The binder covers a patch of the target, a lipoyl-binding domain-containing protein from Chloroflexota, made up of an exposed strand, nearby acidic side chains and loops rich in proline and other hydrophobic residues. The binder is a nanobody whose CDR3 lies along that strand, while CDR1, CDR2 and the framework meet the loops.

Target sequence: MKTIIGVEPPMIEVYAPKLFPTLSIYDTLTVEKWYVEENDVIQPGDLLVSLETPPGFFDIPTPPSITAPHHVIQILVAEGDQARLGDLLIRLEPFSVNEQA

Starting nanobody: QVQLQESGGGTVQPGGSLKLSCSAAPELTLSEYFVGWFRQAPGQEREFVAGISWRGDSTYYADSVKGRFTISRDNAMNAVYLQMNSVKAEDTAVYYCAAVYPRRYIVGSEPPEYWGQGTQVTVSS

Modelled complex:
Amino acid sequence: MKTIIGVEPPMIEVYAPKLFPTLSIYDTLTVEKWYVEENDVIQPGDLLVSLETPPGFFDIPTPPSITAPHHVIQILVAEGDQARLGDLLIRLEPFSVNEQA
Amino acid sequence: QVQLQESGGGTVQPGGSLKLSCSAAPELTLSEYFVGWFRQAPGQEREFVAGISWRGDSTYYADSVKGRFTISRDNAMNAVYLQMNSVKAEDTAVYYCAAVYPRRYIVGSEPPEYWGQGTQVTVSS
């Protein structure tokens, strides 16, 4: 019997979204501002990042699947940098209240 | 709910010119919107052609039309125009205008897109 150890915590990955239902104005987004930093603990409903597009600004909150505090593991696109539809923006993982840094 | 109307489509020879217009009902003041032109040829997905921002005179063009097409705005007429010069067979399509109100949105709230019905442009050799 093989025991698999080292299964990583459930990683929540947030990708650059399609912002318009039928309008493919530019698949390129600019990160205006991060509302969070690496190693932050965030709560469901918190805003993560603001994206700039030619028509306007779009705030991305925590995904609906997030129902408990999460730890910001990695931010992959810096403020002022561009992302394309489907690029990974941020990695999160569940935060245990009994395991503070 | 707000209606946009395209006009000015028709048949044009390769190398020729055509000017499209996008007008809106008075309730929609186009100078406050990002307005874009899009086109769709048979069997193809709708593609972006040109856009004009609500801020200043910032304009955006697809690579395929740069230097040939010009987008402009006339606030007195509440209209946006697409001047098509040096047209090619590849420009044959139904042309649509669309408007998006510029504000801060939360992703998942799907910003309203207001579209016209389209106007046919045919480049015939």

All structures and binding outcomes here come from computation, and none from experiment. Residues are numbered sequentially along each chain, not by an antibody scheme. Mutations are always in the binder, and each mutant is made from and compared with the reference, the best design so far.

Problem: In CDR3, R103 forms a backbone hydrogen bond with target F57. How does R103->Q compare with the starting design?

Solution: Predicted binding is improved, and this mutant becomes the reference. Q103 makes the same backbone bond, so the contacts do not explain the advantage of the shorter, neutral side chain.

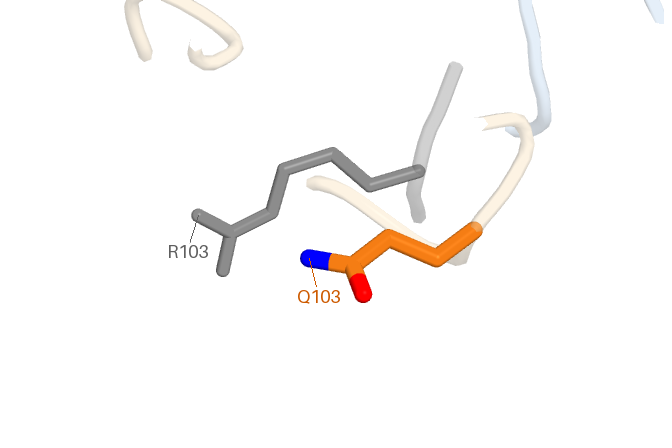
R103->Q is shown with the old side chain in gray and the new in orange; target residues, blue in close-ups, are too distant to appear here. In every panel, a dashed line is a polar contact in that particular model; some don't hold up in repeat predictions, and the text doesn't count them.

Problem: In CDR3, R104 forms a salt bridge with target E32, hydrogen-bonds to target S50 and rests on target F57. Y105 pairs with the backbone of target F57 and D59 and touches F58, while V107 bonds to the backbone of target D59 and contacts target P17, L19, F58 and I60. What does R104->K/Y105->H/V107->L do?

Solution: The mutant ranks far worse and is dropped. No reliable complex is predicted, and the loss cannot be assigned to any one mutation.

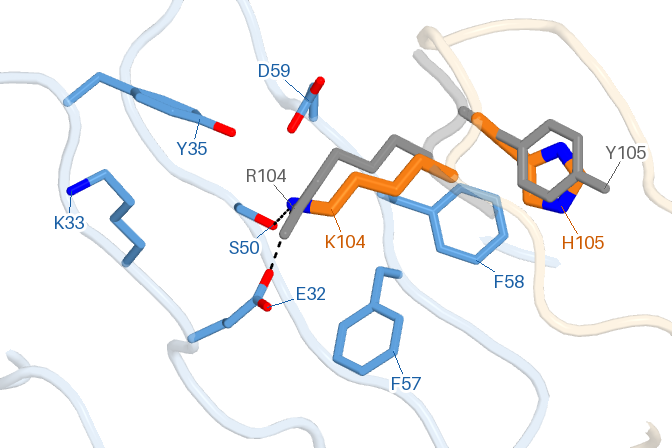
R104->K/Y105->H is shown with target E32, S50 and F57 to D59.

Problem: What happens with R104->K alone, at the residue that reaches target E32, S50 and F57?

Solution: Predicted binding is greatly reduced, and the binder has no dependable placement. Lysine keeps the charge, so the site probably needs arginine's longer reach and flat guanidinium group, which can hydrogen-bond in several directions. R104 stays.

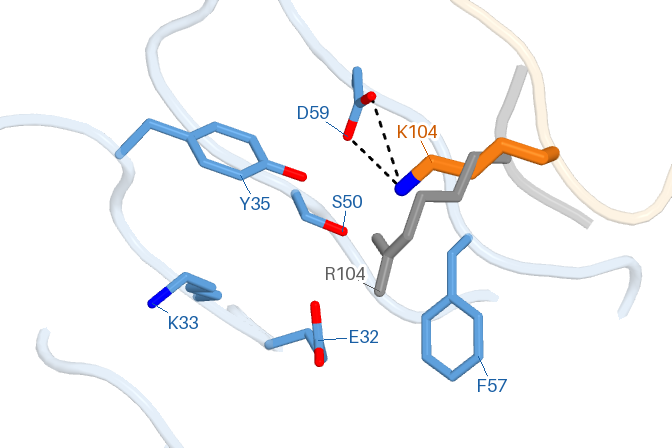
R104->K is shown among target E32, Y35, S50, F57 and D59.

Problem: V107 sits among target P17, L19, F58 and I60 and bonds to the backbone of target D59. How does V107->F fare?

Solution: Predicted binding is essentially unchanged, so valine stays. F107 keeps the backbone bond and touches target P17, L19 and I60, but no longer packs against F58 or D59. Binder E113 and W115 gain contact with target L23. This hydrophobic site seems to accept a larger side chain without rewarding it.

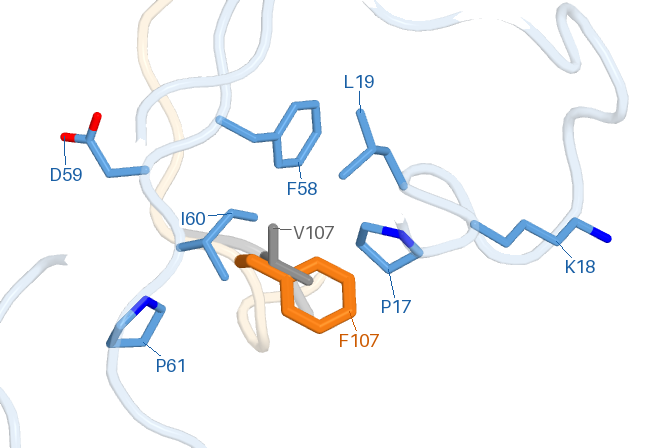
V107->F is shown beside target P17, L19 and F58 to P61.

Problem: V100, early in CDR3, leans against target P55. What follows from V100->P?

Solution: The mutant ranks about the same and is not adopted. P100 has no lasting target contact, and binder F34 loses its contact with target P54, which suggests that these particular contacts contribute little.

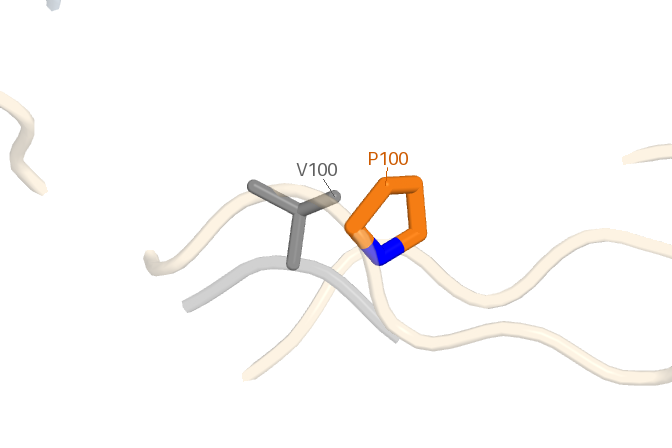
V100->P is shown with the old binder laid onto the new pose and no target residue near enough to draw.

Problem: W54 in CDR2 contacts target P54 and F57, P102 in CDR3 grazes target P55 and G56, and R104 engages target E32, S50 and F57. What is the effect of W54->R/P102->V/R104->P?

Solution: This is a far poorer predicted binder, with no trustworthy pose, and the reference stands. Given the lysine result, losing R104 could be enough, although the other mutations may contribute.

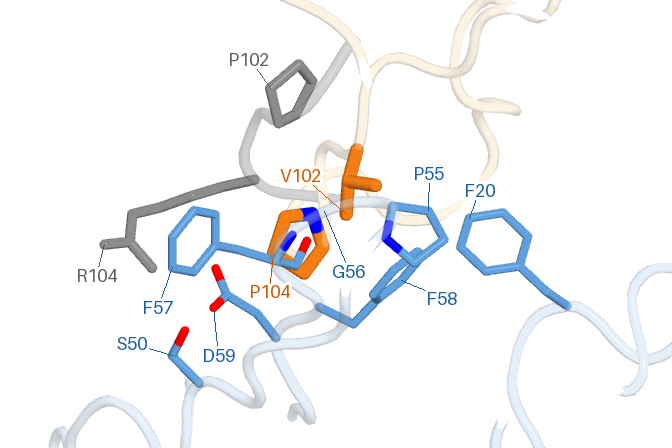
P102->V/R104->P is laid onto the earlier design's pose, near target F20, S50 and P55 to D59.

Problem: P102 makes only light contact with target P55 and G56. How does P102->I rank?

Solution: It ranks worse and is set aside. The complex is too uncertain to show new contacts. A side chain branched close to the backbone may fit poorly here, or proline may help shape the loop.

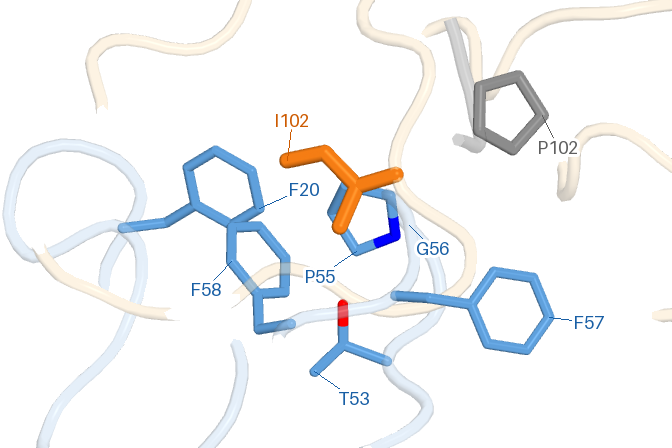
P102->I is laid onto the earlier design's pose, beside target F20, T53 and P55 to F58.

Problem: I106 in CDR3 lies against target P61. What does I106->N do?

Solution: The mutation is expected to reduce affinity sharply, so I106 stays. No convincing pose emerges. A polar amide is probably a poor substitute for a hydrocarbon side chain against the proline ring.

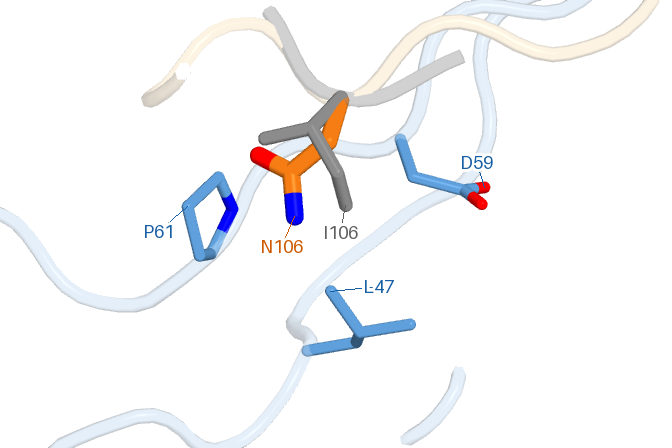
I106->N is shown with target L47, D59 and P61.

Problem: Q103 pairs with the backbone of target F57, Y105 pairs with target F57 and D59 while touching F58, and I106 meets target P61. How does Q103->S/Y105->L/I106->T fare?

Solution: Predicted binding is greatly reduced, and the mutant is discarded. It cannot be placed reliably on the target. All the mutations lie in the strand-pairing segment, and their effects cannot be separated.

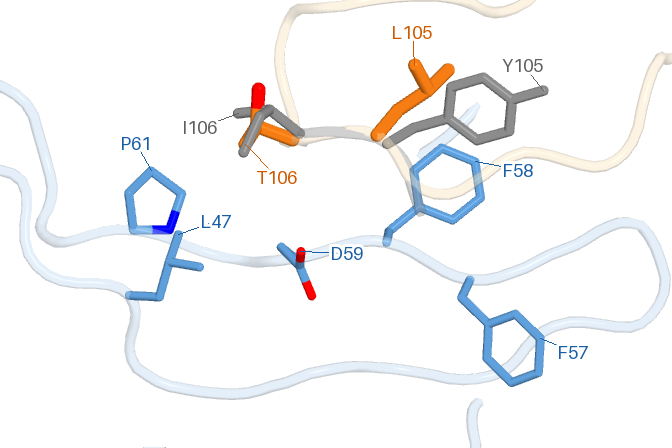
Y105->L/I106->T is shown near target L47, F57, F58, D59 and P61.

Problem: Q103 meets target F57 through a backbone hydrogen bond. What comes of Q103->F?

Solution: The mutant ranks far worse, with no well-defined complex, and Q103 is retained. The contacts do not explain this, though a bulky ring might alter the conformation of CDR3. A side chain can matter even where only the backbone meets the target.

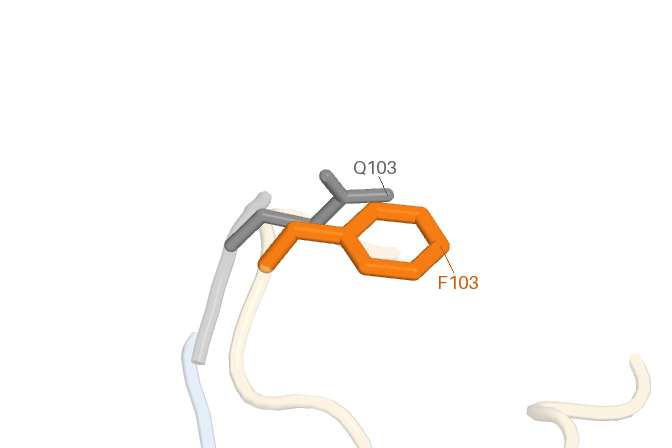
Q103->F is shown with no target residue close enough to draw.

Problem: Y60 in CDR2 contacts target Y26 and P54, Y105 runs along target F57 to D59, and I106 touches target P61. What is predicted for Y60->L/Y105->R/I106->S?

Solution: It is a much poorer predicted binder and is not kept. No pose is reliable. A small polar residue at 106 may fail as asparagine does, but the removal of either tyrosine could also matter.

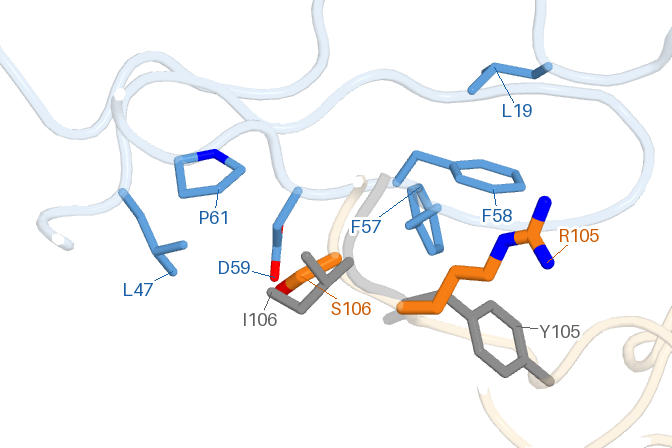
Y105->R/I106->S is shown with target L19, L47, F57 to D59 and P61.

Problem: R55 in CDR2 forms a salt bridge with target E52, V100 touches target P55, and I106 touches target P61. How does R55->W/V100->L/I106->T compare?

Solution: Predicted binding is reduced, leaving the reference in place. W55 has no stable target contact, L100 only brushes target F20, and T106 still meets target P61. The lost salt bridge is a plausible cause, but it is not tested alone.

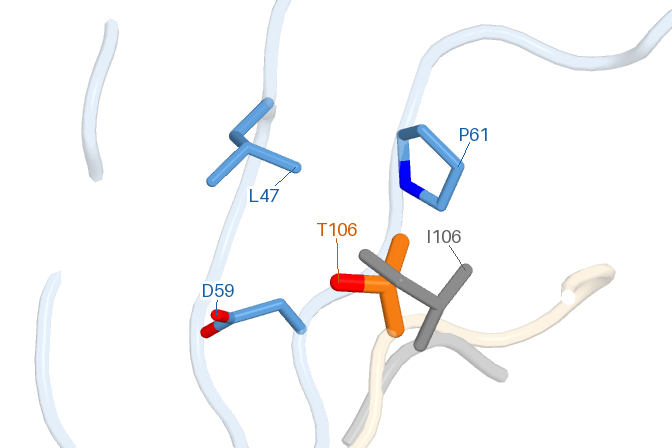
I106->T is shown beside target L47, D59 and P61.

Problem: W54 rests on target P54 and F57, P102 skims target P55 and G56, and Y105 pairs with target F57 and D59 while touching F58. What does W54->Y/P102->F/Y105->L do?

Solution: The combination is expected to enhance affinity and becomes the reference. F102 nestles against target F20, P55, G56, F57 and F58 and adds a backbone hydrogen bond with P55. L105 preserves the tyrosine's contacts, Y54 has no persistent ones, and binder W115 gains contact with target L23.

The ring at 102 may fill hydrophobic space that proline leaves open and isoleucine fits poorly, though no mutant isolates its effect. Leucine at 105, earlier part of a losing combination, is tolerated in this one.

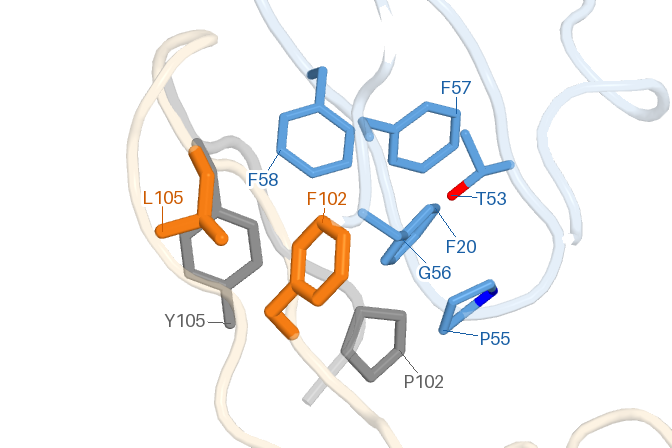
P102->F/Y105->L is shown among target F20, T53 and P55 to F58.

Problem: The binder's own E32, in CDR1, has no regular target contact. In CDR3, Y101 brushes target P55 and E113 hydrogen-bonds to target T22. What is the effect of E32->S/Y101->V/E113->I?

Solution: The mutant ranks worse and is dropped. None of the new residues holds a target contact, and binder F102 loses its backbone bond with target P55. Isoleucine cannot replace the hydrogen bond to target T22, which may account for part of the decline.

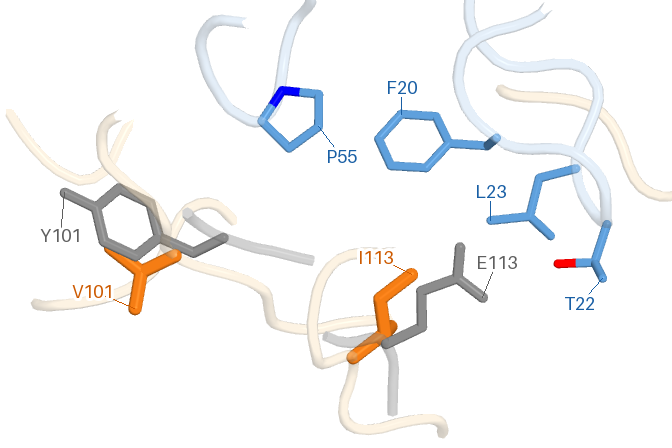
Y101->V/E113->I is shown with target F20, T22, L23 and P55.

Problem: P112 in CDR3 makes no sustained contact with the target. How does P112->Y fare?

Solution: Predicted binding is greatly reduced, and proline stays. The mutant has no credible pose, and direct contacts offer no explanation. Proline's rigidity may hold CDR3 in a shape that lets its neighbors reach the target.

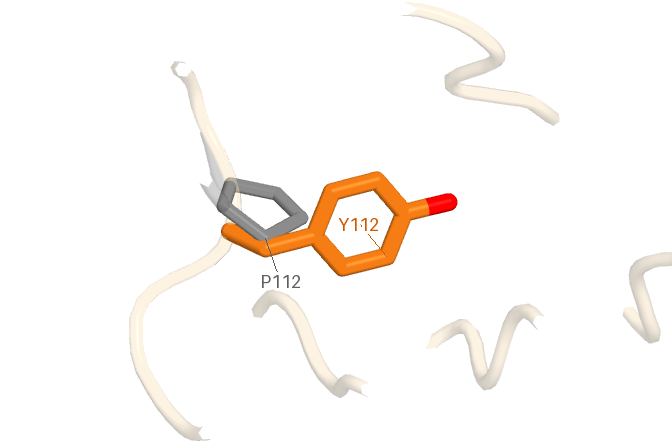
P112->Y is shown with no target residue within drawing distance.

Problem: Y101 lightly touches target P55. What happens with Y101->V alone?

Solution: This mutant is a better predicted binder and becomes the reference. V101 has no consistent target contact. Binder R55 gains contact with target F57, while binder F102 loses that contact and its backbone bond with target P55. These shifts do not clearly explain the gain, which may reflect loop shape. The result suggests that E32->S, E113->I or both cause the decline in the earlier triple mutant.

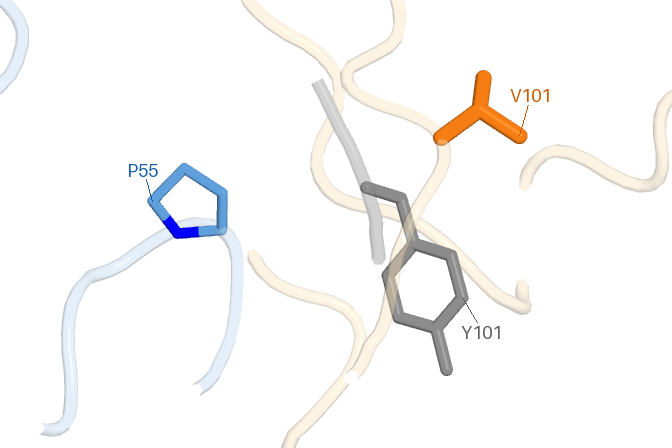
Y101->V is shown beside target P55.

The best design overall carries W54->Y/Y101->V/P102->F/R103->Q/Y105->L. It ranks far better than the starting nanobody, and its interface is predicted with moderate confidence.

Final nanobody: QVQLQESGGGTVQPGGSLKLSCSAAPELTLSEYFVGWFRQAPGQEREFVAGISYRGDSTYYADSVKGRFTISRDNAMNAVYLQMNSVKAEDTAVYYCAAVVFQRLIVGSEPPEYWGQGTQVTVSS

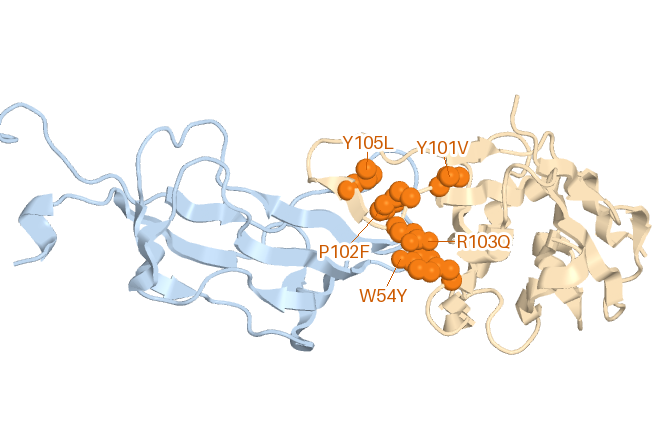
The whole final complex is shown with the target in pale blue, the binder in pale orange and the side chains that differ from the start as orange spheres.

The predictions favor a binder whose CDR3 pairs with the backbone of target F57 and D59 through positions 103, 105 and 107. They favor arginine at 104, which in the final model forms salt bridges with target E32 and D59 and hydrogen bonds with target Y35 and S50. Hydrophobic side chains suit the nearby positions: leucine or tyrosine at 105 against target F58, isoleucine at 106 against target P61, and valine or phenylalanine at 107 near target P17 and I60. Glutamine is the best residue tried at 103, and valine is preferred to tyrosine at 101. Phenylalanine at 102, against target F20, P55 and F58, is supported as part of a combination.

Around this core, the final model sets binder F34, F38, F48, Y60 and W115 against the loops bearing target L23, I25, P54 and P55, and pairs binder R55 with target E52. The predictions argue against replacing R104, even with lysine, and against isoleucine at 102, phenylalanine at 103, asparagine at 106 and tyrosine in place of P112. They also lean toward keeping R55 and E113, although that evidence comes only from combined mutations.